The target is a DUF721 domain-containing protein.

Target sequence: MSQKGHGLAPLGHVLAGYLERSGLARKVEEASVVPAWPELVGPAIAAVTTPLRVADGVLVVAVRSSAWLMELRLMEGEILKRINAGRRSGRISRIRFVMGEG

Starting binder sequence: PPGGPSPAQQVINAYYVDLVMDILREAGRRLFRQEGRDLRAEAERTGESDAEVRRKLQDFSDEIDRMLAELKRQREAKLAQ

The predicted pose of the binder on its target:
């Protein structure tokens, strides 16, 4: 009467436990902001920015418009609230906005 | 979102997938080792043969491989949209 083979749920649960115990779940959650950036900040901001990397709670974002650079720096707190909404792990503490390639 | 990811976003997405999959593969290796210990301990109690233990371990390894491949495919598909 084996129940093995019913989808991925049992093995996936064990994997999640390992990730939590090892502390790697926080690194995965932290990194997830990068591919999610357009949805988190909306199309206007996404159109002028590129998330480059994240480590130790610091997200580095290239900005293609000097006018937007200053505005985005002033908005850091508001953008962090959007990023961190619903995050229990992997919260971003700072965004470093830099001029990217121009 | 129309148009899909830009070339720069594609590079970043690949980096993210690689990072996550490296973590998941290491976790899979850990799970395999633990299952091996558990199965051998059970076989000692029940008298189950080494051949049956190896068969169960192979089945478990195949299950891990399928899970990892599916998780990779799911992440890649979501990022391509």

All structures here were computed, and every effect on binding is a prediction rather than a measurement.

The first round changed glutamate 26 to leucine on the binder, and predicted binding fell far below that of the starting design, the initial baseline. Glu26, on the first helix, had only grazed target Tyr18, and the variant could not be placed reliably on the target. So slight a contact does not explain so large a loss.

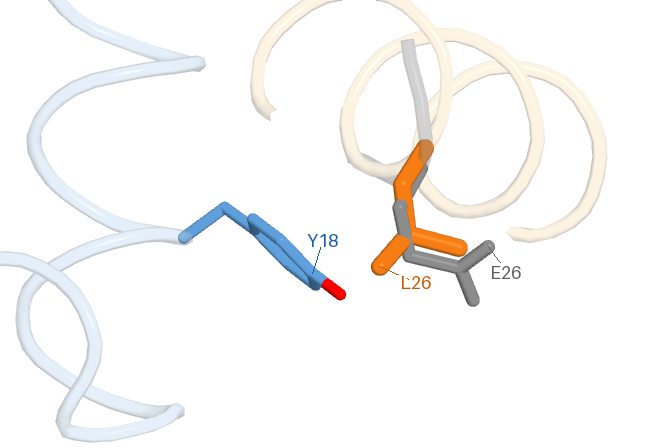
Glutamate 26 to leucine beside target Tyr18, with the old side chain gray, the new one orange and the target blue. These views use one predicted model apiece and draw its polar contacts as dashes; the discussion ignores those that don't recur across predictions.

With leucine 31 changed to serine, the design was predicted to be a far inferior binder. Leu31 had rested against target Val14 and Leu15, and no dependable complex emerged without it. A small polar side chain probably could not cover that hydrophobic stretch of target helix.

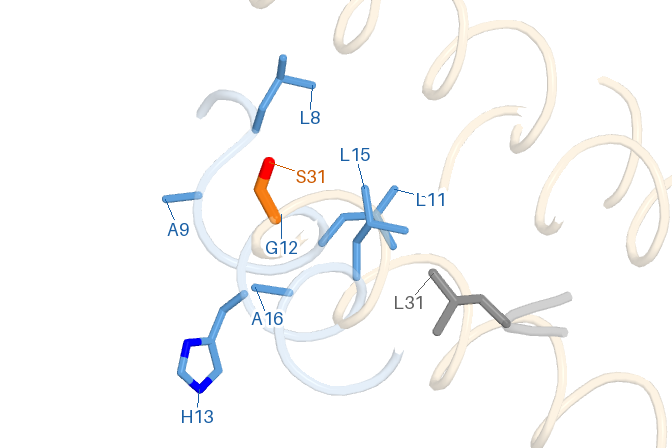
Leucine 31 to serine, laid onto the earlier design's pose, near target Leu11, Gly12 and Leu15.

After tyrosine 16 was changed to phenylalanine, the model engaged the target less well than the baseline did. Tyr16 had lain against target Ala31, Ser32 and Pro35, whereas the variant's placement was uncertain. Since the ring was retained, the hydroxyl seemed to matter, although the contacts did not show why.

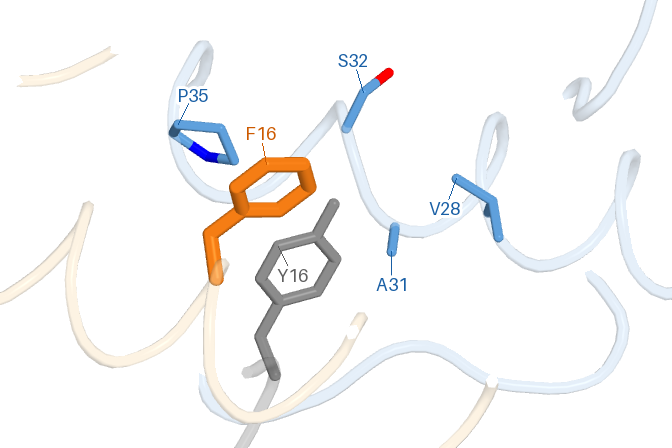
Tyrosine 16 to phenylalanine, with target Val28, Ala31, Ser32 and Pro35.

The next round tried binder leucine 24 to isoleucine, and modeled binding dropped. The leucine had met target Leu15 and Leu19; the variant found no convincing pose. Both side chains are hydrophobic and equal in size, so isoleucine's branch near the backbone may have suited the helix or the surface less well.

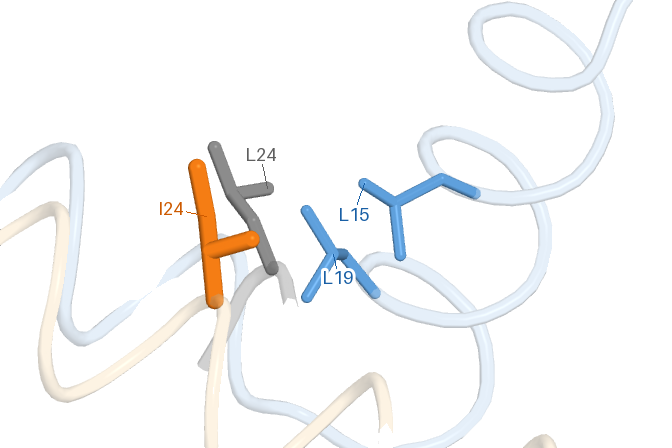
Binder leucine 24 to isoleucine, with target Leu15 and Leu19.

Leucine 79 to aspartate, on the binder's second helix, brought predicted binding down from the baseline. Leu79 had leaned on target Pro35, and the variant's position was left unresolved. A carboxylate was presumably a poor partner for the nonpolar proline ring.

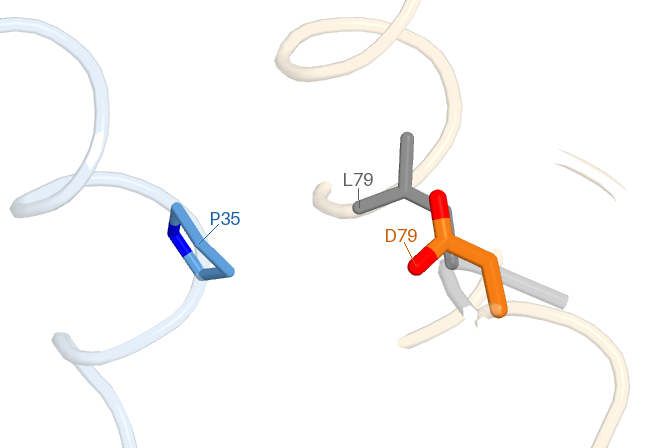
Leucine 79 to aspartate beside target Pro35.

Changing isoleucine 64 to methionine gave a far superior binder in the prediction, and this became the baseline. Both residues reached from the second helix to target Leu11, but the longer, more flexible methionine may have fitted it better. On the first helix, binder Tyr15 also gained contacts with target Leu52 and Arg53, suggesting an adjustment across the interface.

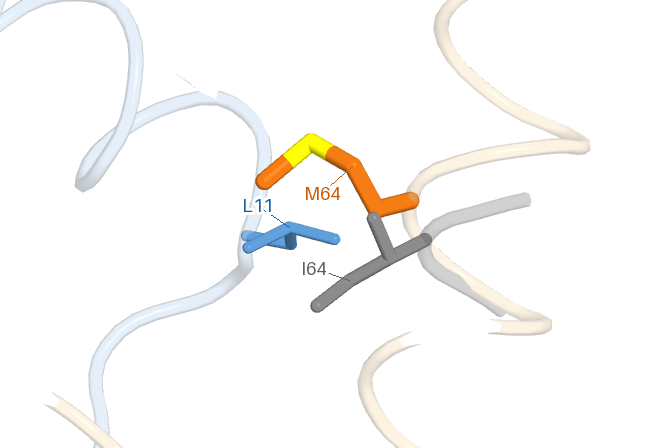
Isoleucine 64 to methionine beside target Leu11.

With alanine 27 changed to tyrosine, predicted engagement was far worse than for the Met64 baseline. Ala27, on the first helix, had sat against target Tyr18, and the variant yielded no trustworthy complex. There was probably too little room for a ring where a methyl group had been.

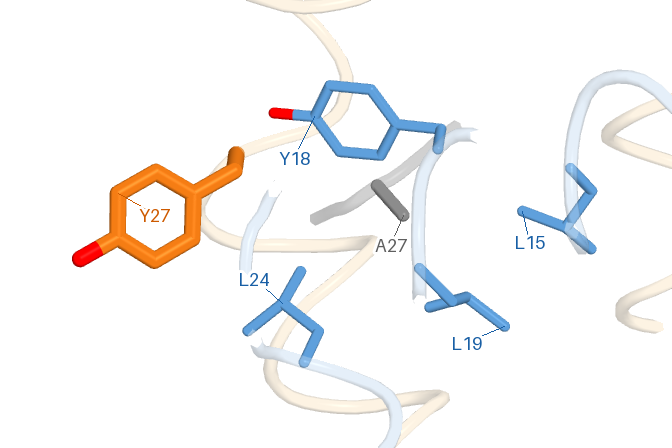
Alanine 27 to tyrosine, laid onto the earlier design's pose, with target Leu15, Tyr18, Leu19 and Leu24.

Tyrosine 15 to isoleucine came next, and modeled binding rose sharply, so it joined Met64 in the baseline. Tyr15 had touched target Val34 and the strand residues Leu52 and Arg53, while isoleucine kept only Val34. Elsewhere, binder Ile12, Tyr16 and Leu19 picked up target Pro38, Val34 and Arg53, respectively, and binder Leu79 left target Pro35. The smaller side chain may have let its neighbors on the first helix settle closer.

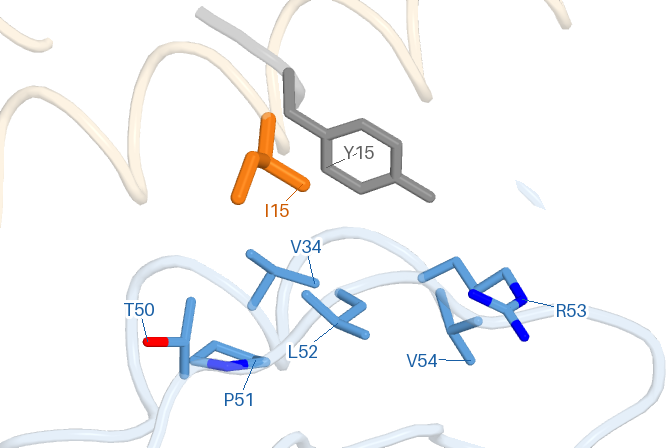
Tyrosine 15 to isoleucine, with target Val34 and Thr50 through Val54.

Arginine 30 to methionine on the binder lowered predicted binding relative to that baseline. Methionine preserved the contact with target Tyr18, though binder Met67 lost target Gly12. Arginine's positive charge may have offered the aromatic ring something that a neutral chain could not.

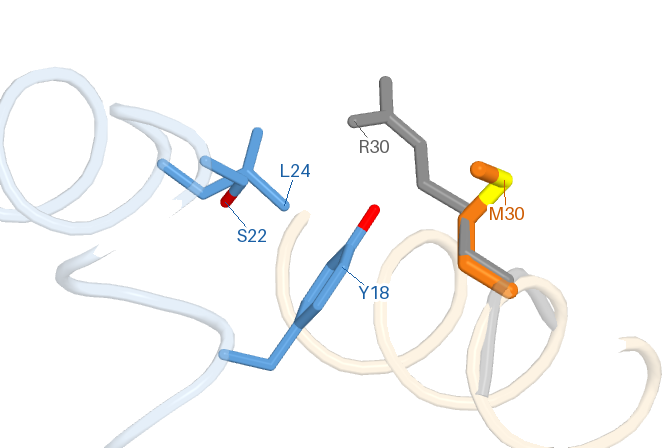
Arginine 30 to methionine, with target Tyr18, Ser22 and Leu24.

With isoleucine 12 changed to alanine, the binder was predicted to be about equivalent, and the baseline stood. Alanine kept target Val34 and Pro38 but lost Pro51, while binder Ala8 reached target Ala46 and binder Gln9 reached target Pro38. Those additions may have offset the lost bulk.

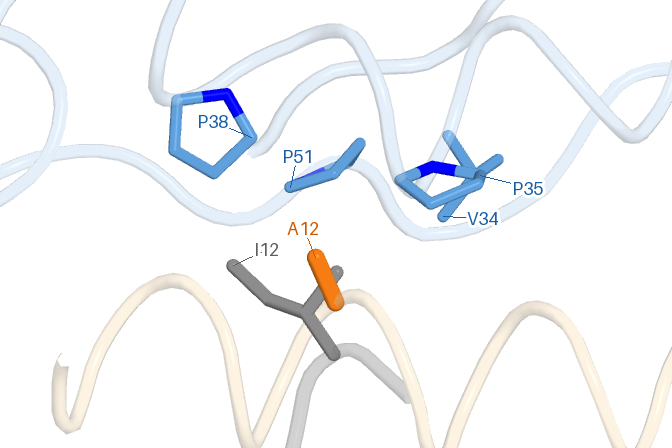
Isoleucine 12 to alanine, with target Val34, Pro35, Pro38 and Pro51.

Once binder leucine 19 was changed to phenylalanine, the target was engaged less well in the model. The ring retained target Ala31 but gave up Arg53. Binder Ile15 and Tyr16 lost target Val34, and binder Ile12 lost target Pro38, as though the larger residue had propped the helix away. New contacts from binder Gln9 to target Pro38 and binder Leu79 to target Pro35 apparently did not compensate.

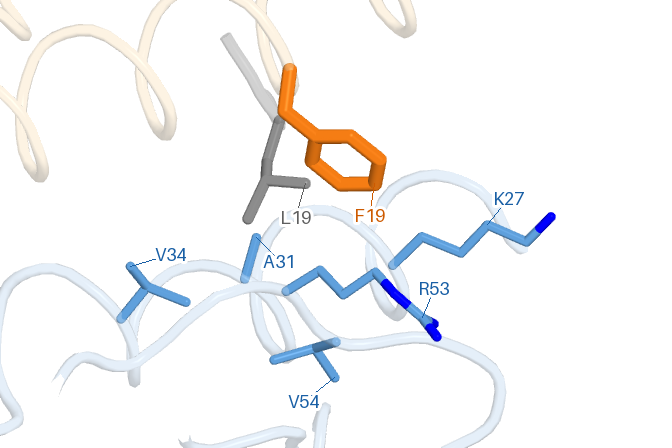
Binder leucine 19 to phenylalanine, with target Lys27, Ala31, Val34, Arg53 and Val54.

The following round tried leucine 71 to isoleucine; computed binding held roughly steady, and the change was not kept. Either residue merely brushed target Leu15 from the second helix, which may explain the tolerance for a similar hydrophobic shape. Binder Leu19 lost target Arg53 at no evident cost.

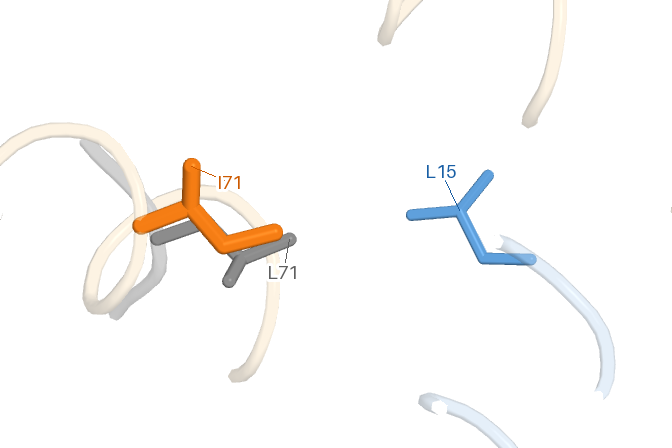
Leucine 71 to isoleucine near target Leu15.

Isoleucine 12 to proline on the binder left predicted binding essentially flat and the baseline unchanged. Proline met the same target residues, Val34, Pro38 and Pro51. Binder Gln9 and Ile15 gained target Pro38 and Leu52, respectively, while binder Leu19 lost target Arg53. Lying near the start of the helix probably made proline easier to accommodate.

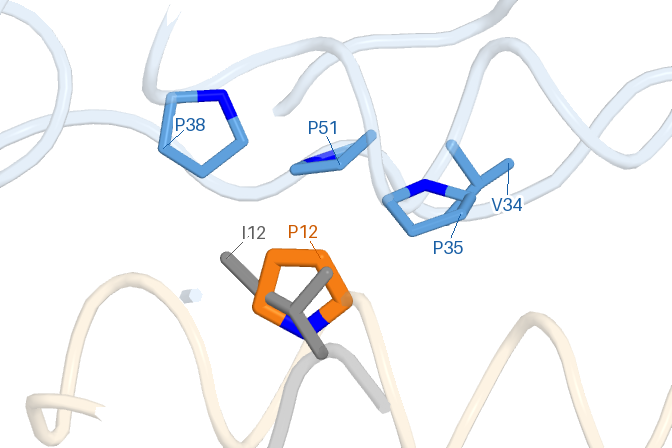
Isoleucine 12 to proline, with target Val34, Pro35, Pro38 and Pro51.

Changing leucine 71 to proline produced a far inferior binder by prediction. Leucine's faint touch on target Leu15 gave way to no consistent target contact. Because isoleucine had been tolerated here, the likelier cause was the backbone: proline lacks the amide hydrogen needed within a helix and may have distorted this one.

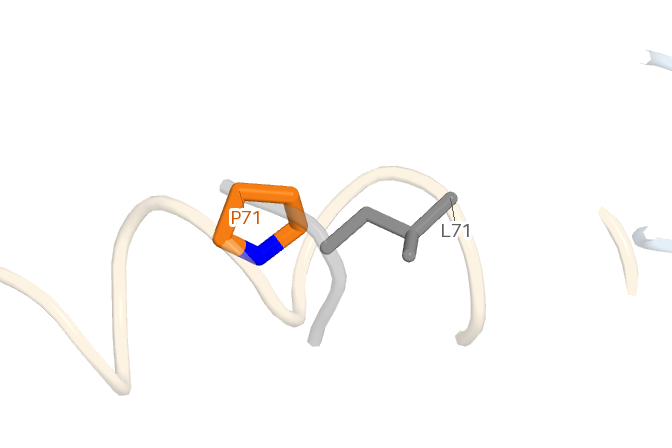
Leucine 71 to proline, with the old binder laid onto the new pose and no target residue near enough to draw.

With methionine 67 changed to leucine, modeled engagement was better than the baseline's, and the change was carried forward with Ile15 and Met64. Both side chains contacted target Leu11, Gly12 and Leu15, so new partners did not explain the gain. The less flexible leucine may have fitted more snugly over the shallow spot that glycine leaves in the target helix.

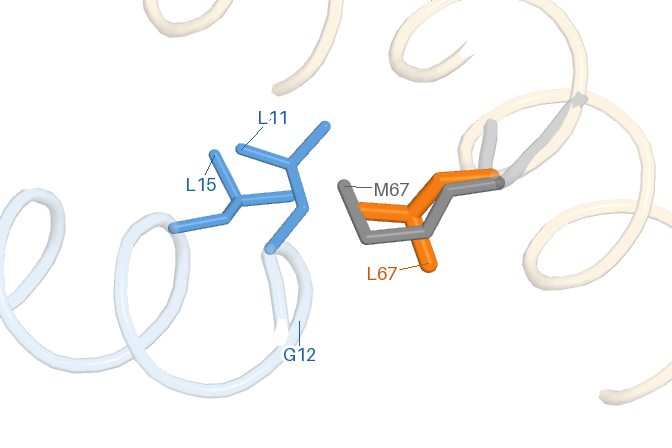
Methionine 67 to leucine, with target Leu11, Gly12 and Leu15.

Alanine 27 to isoleucine was tried on this baseline, and computed binding dropped steeply. Isoleucine kept target Tyr18 and added target Leu19 and Leu24, but the binder's own Leu24 lost target Leu19. Together with the tyrosine result, this suggested that bulk at position 27 crowded the interface, even when it reached more residues.

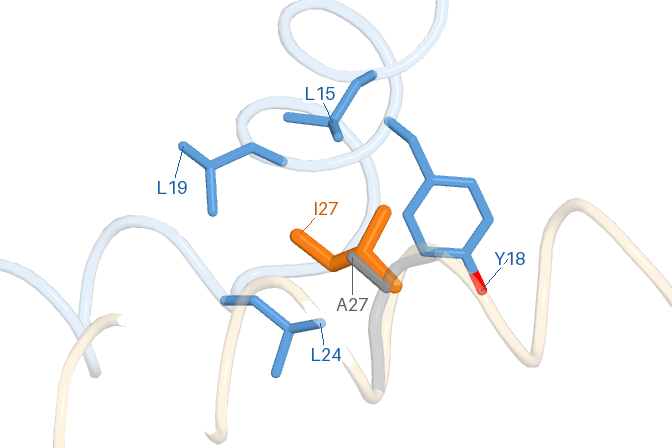
Alanine 27 to isoleucine, with target Leu15, Tyr18, Leu19 and Leu24.

Leucine 68 to alanine on the binder sent predicted binding far below the baseline. Leu68 had only skimmed target Leu15, yet the variant had no well-defined placement. Direct contact hardly accounted for that; the leucine may instead have supported the packing between the binder's helices.

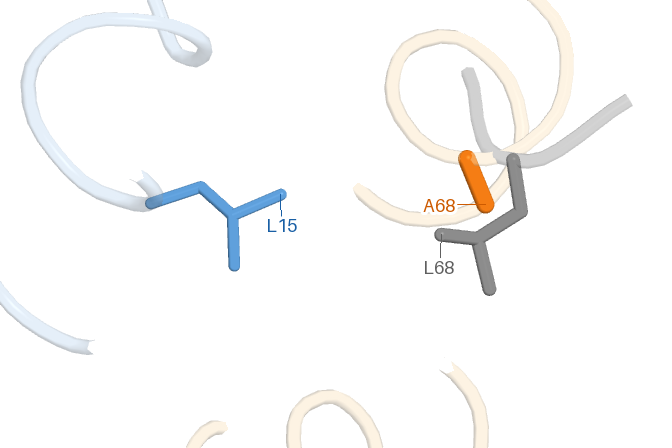
Leucine 68 to alanine near target Leu15.

The best design combined isoleucine 64 to methionine, tyrosine 15 to isoleucine and methionine 67 to leucine. Its interface was modeled with confidence, and it was predicted to bind far better than the starting design.

Its sequence: PPGGPSPAQQVINAIYVDLVMDILREAGRRLFRQEGRDLRAEAERTGESDAEVRRKLQDFSDEMDRLLAELKRQREAKLAQ

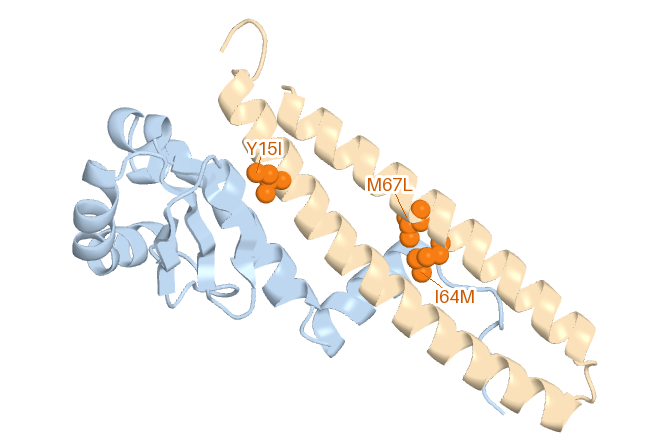
The whole final complex, with the target pale blue, the binder pale orange and the side chains that differ from the start as orange spheres.

For this target, the predictions favored a largely hydrophobic face with carefully sized side chains. On the binder's second helix, that meant flexible Met64 against target Leu11, alongside binder Phe60 and Glu63, and compact Leu67 over target Leu11, Gly12 and Leu15. Early in the first helix, they preferred aliphatic residues to rings at positions 15 and 19: in the best design, Ile15 met target Val34 and Leu52, and binder Leu19 met target Ala31 and Arg53. Binder Tyr16 did better with its hydroxyl, lying along the target helix from Ala31 to Pro35. Farther along, the models favored binder Leu24 against target Leu19, small Ala27 and charged Arg30 against target Tyr18, and binder Leu31 over target Val14, Leu15 and Tyr18.

Binder position 12 was forgiving, accepting alanine or proline. The predictions argued against bulk at 27, a small polar residue at 31, isoleucine at 24 and, at least in the starting design, aspartate at 79. They also favored keeping Glu26 and Leu68 and avoiding proline at 71, although these binder positions made little direct contact with the target.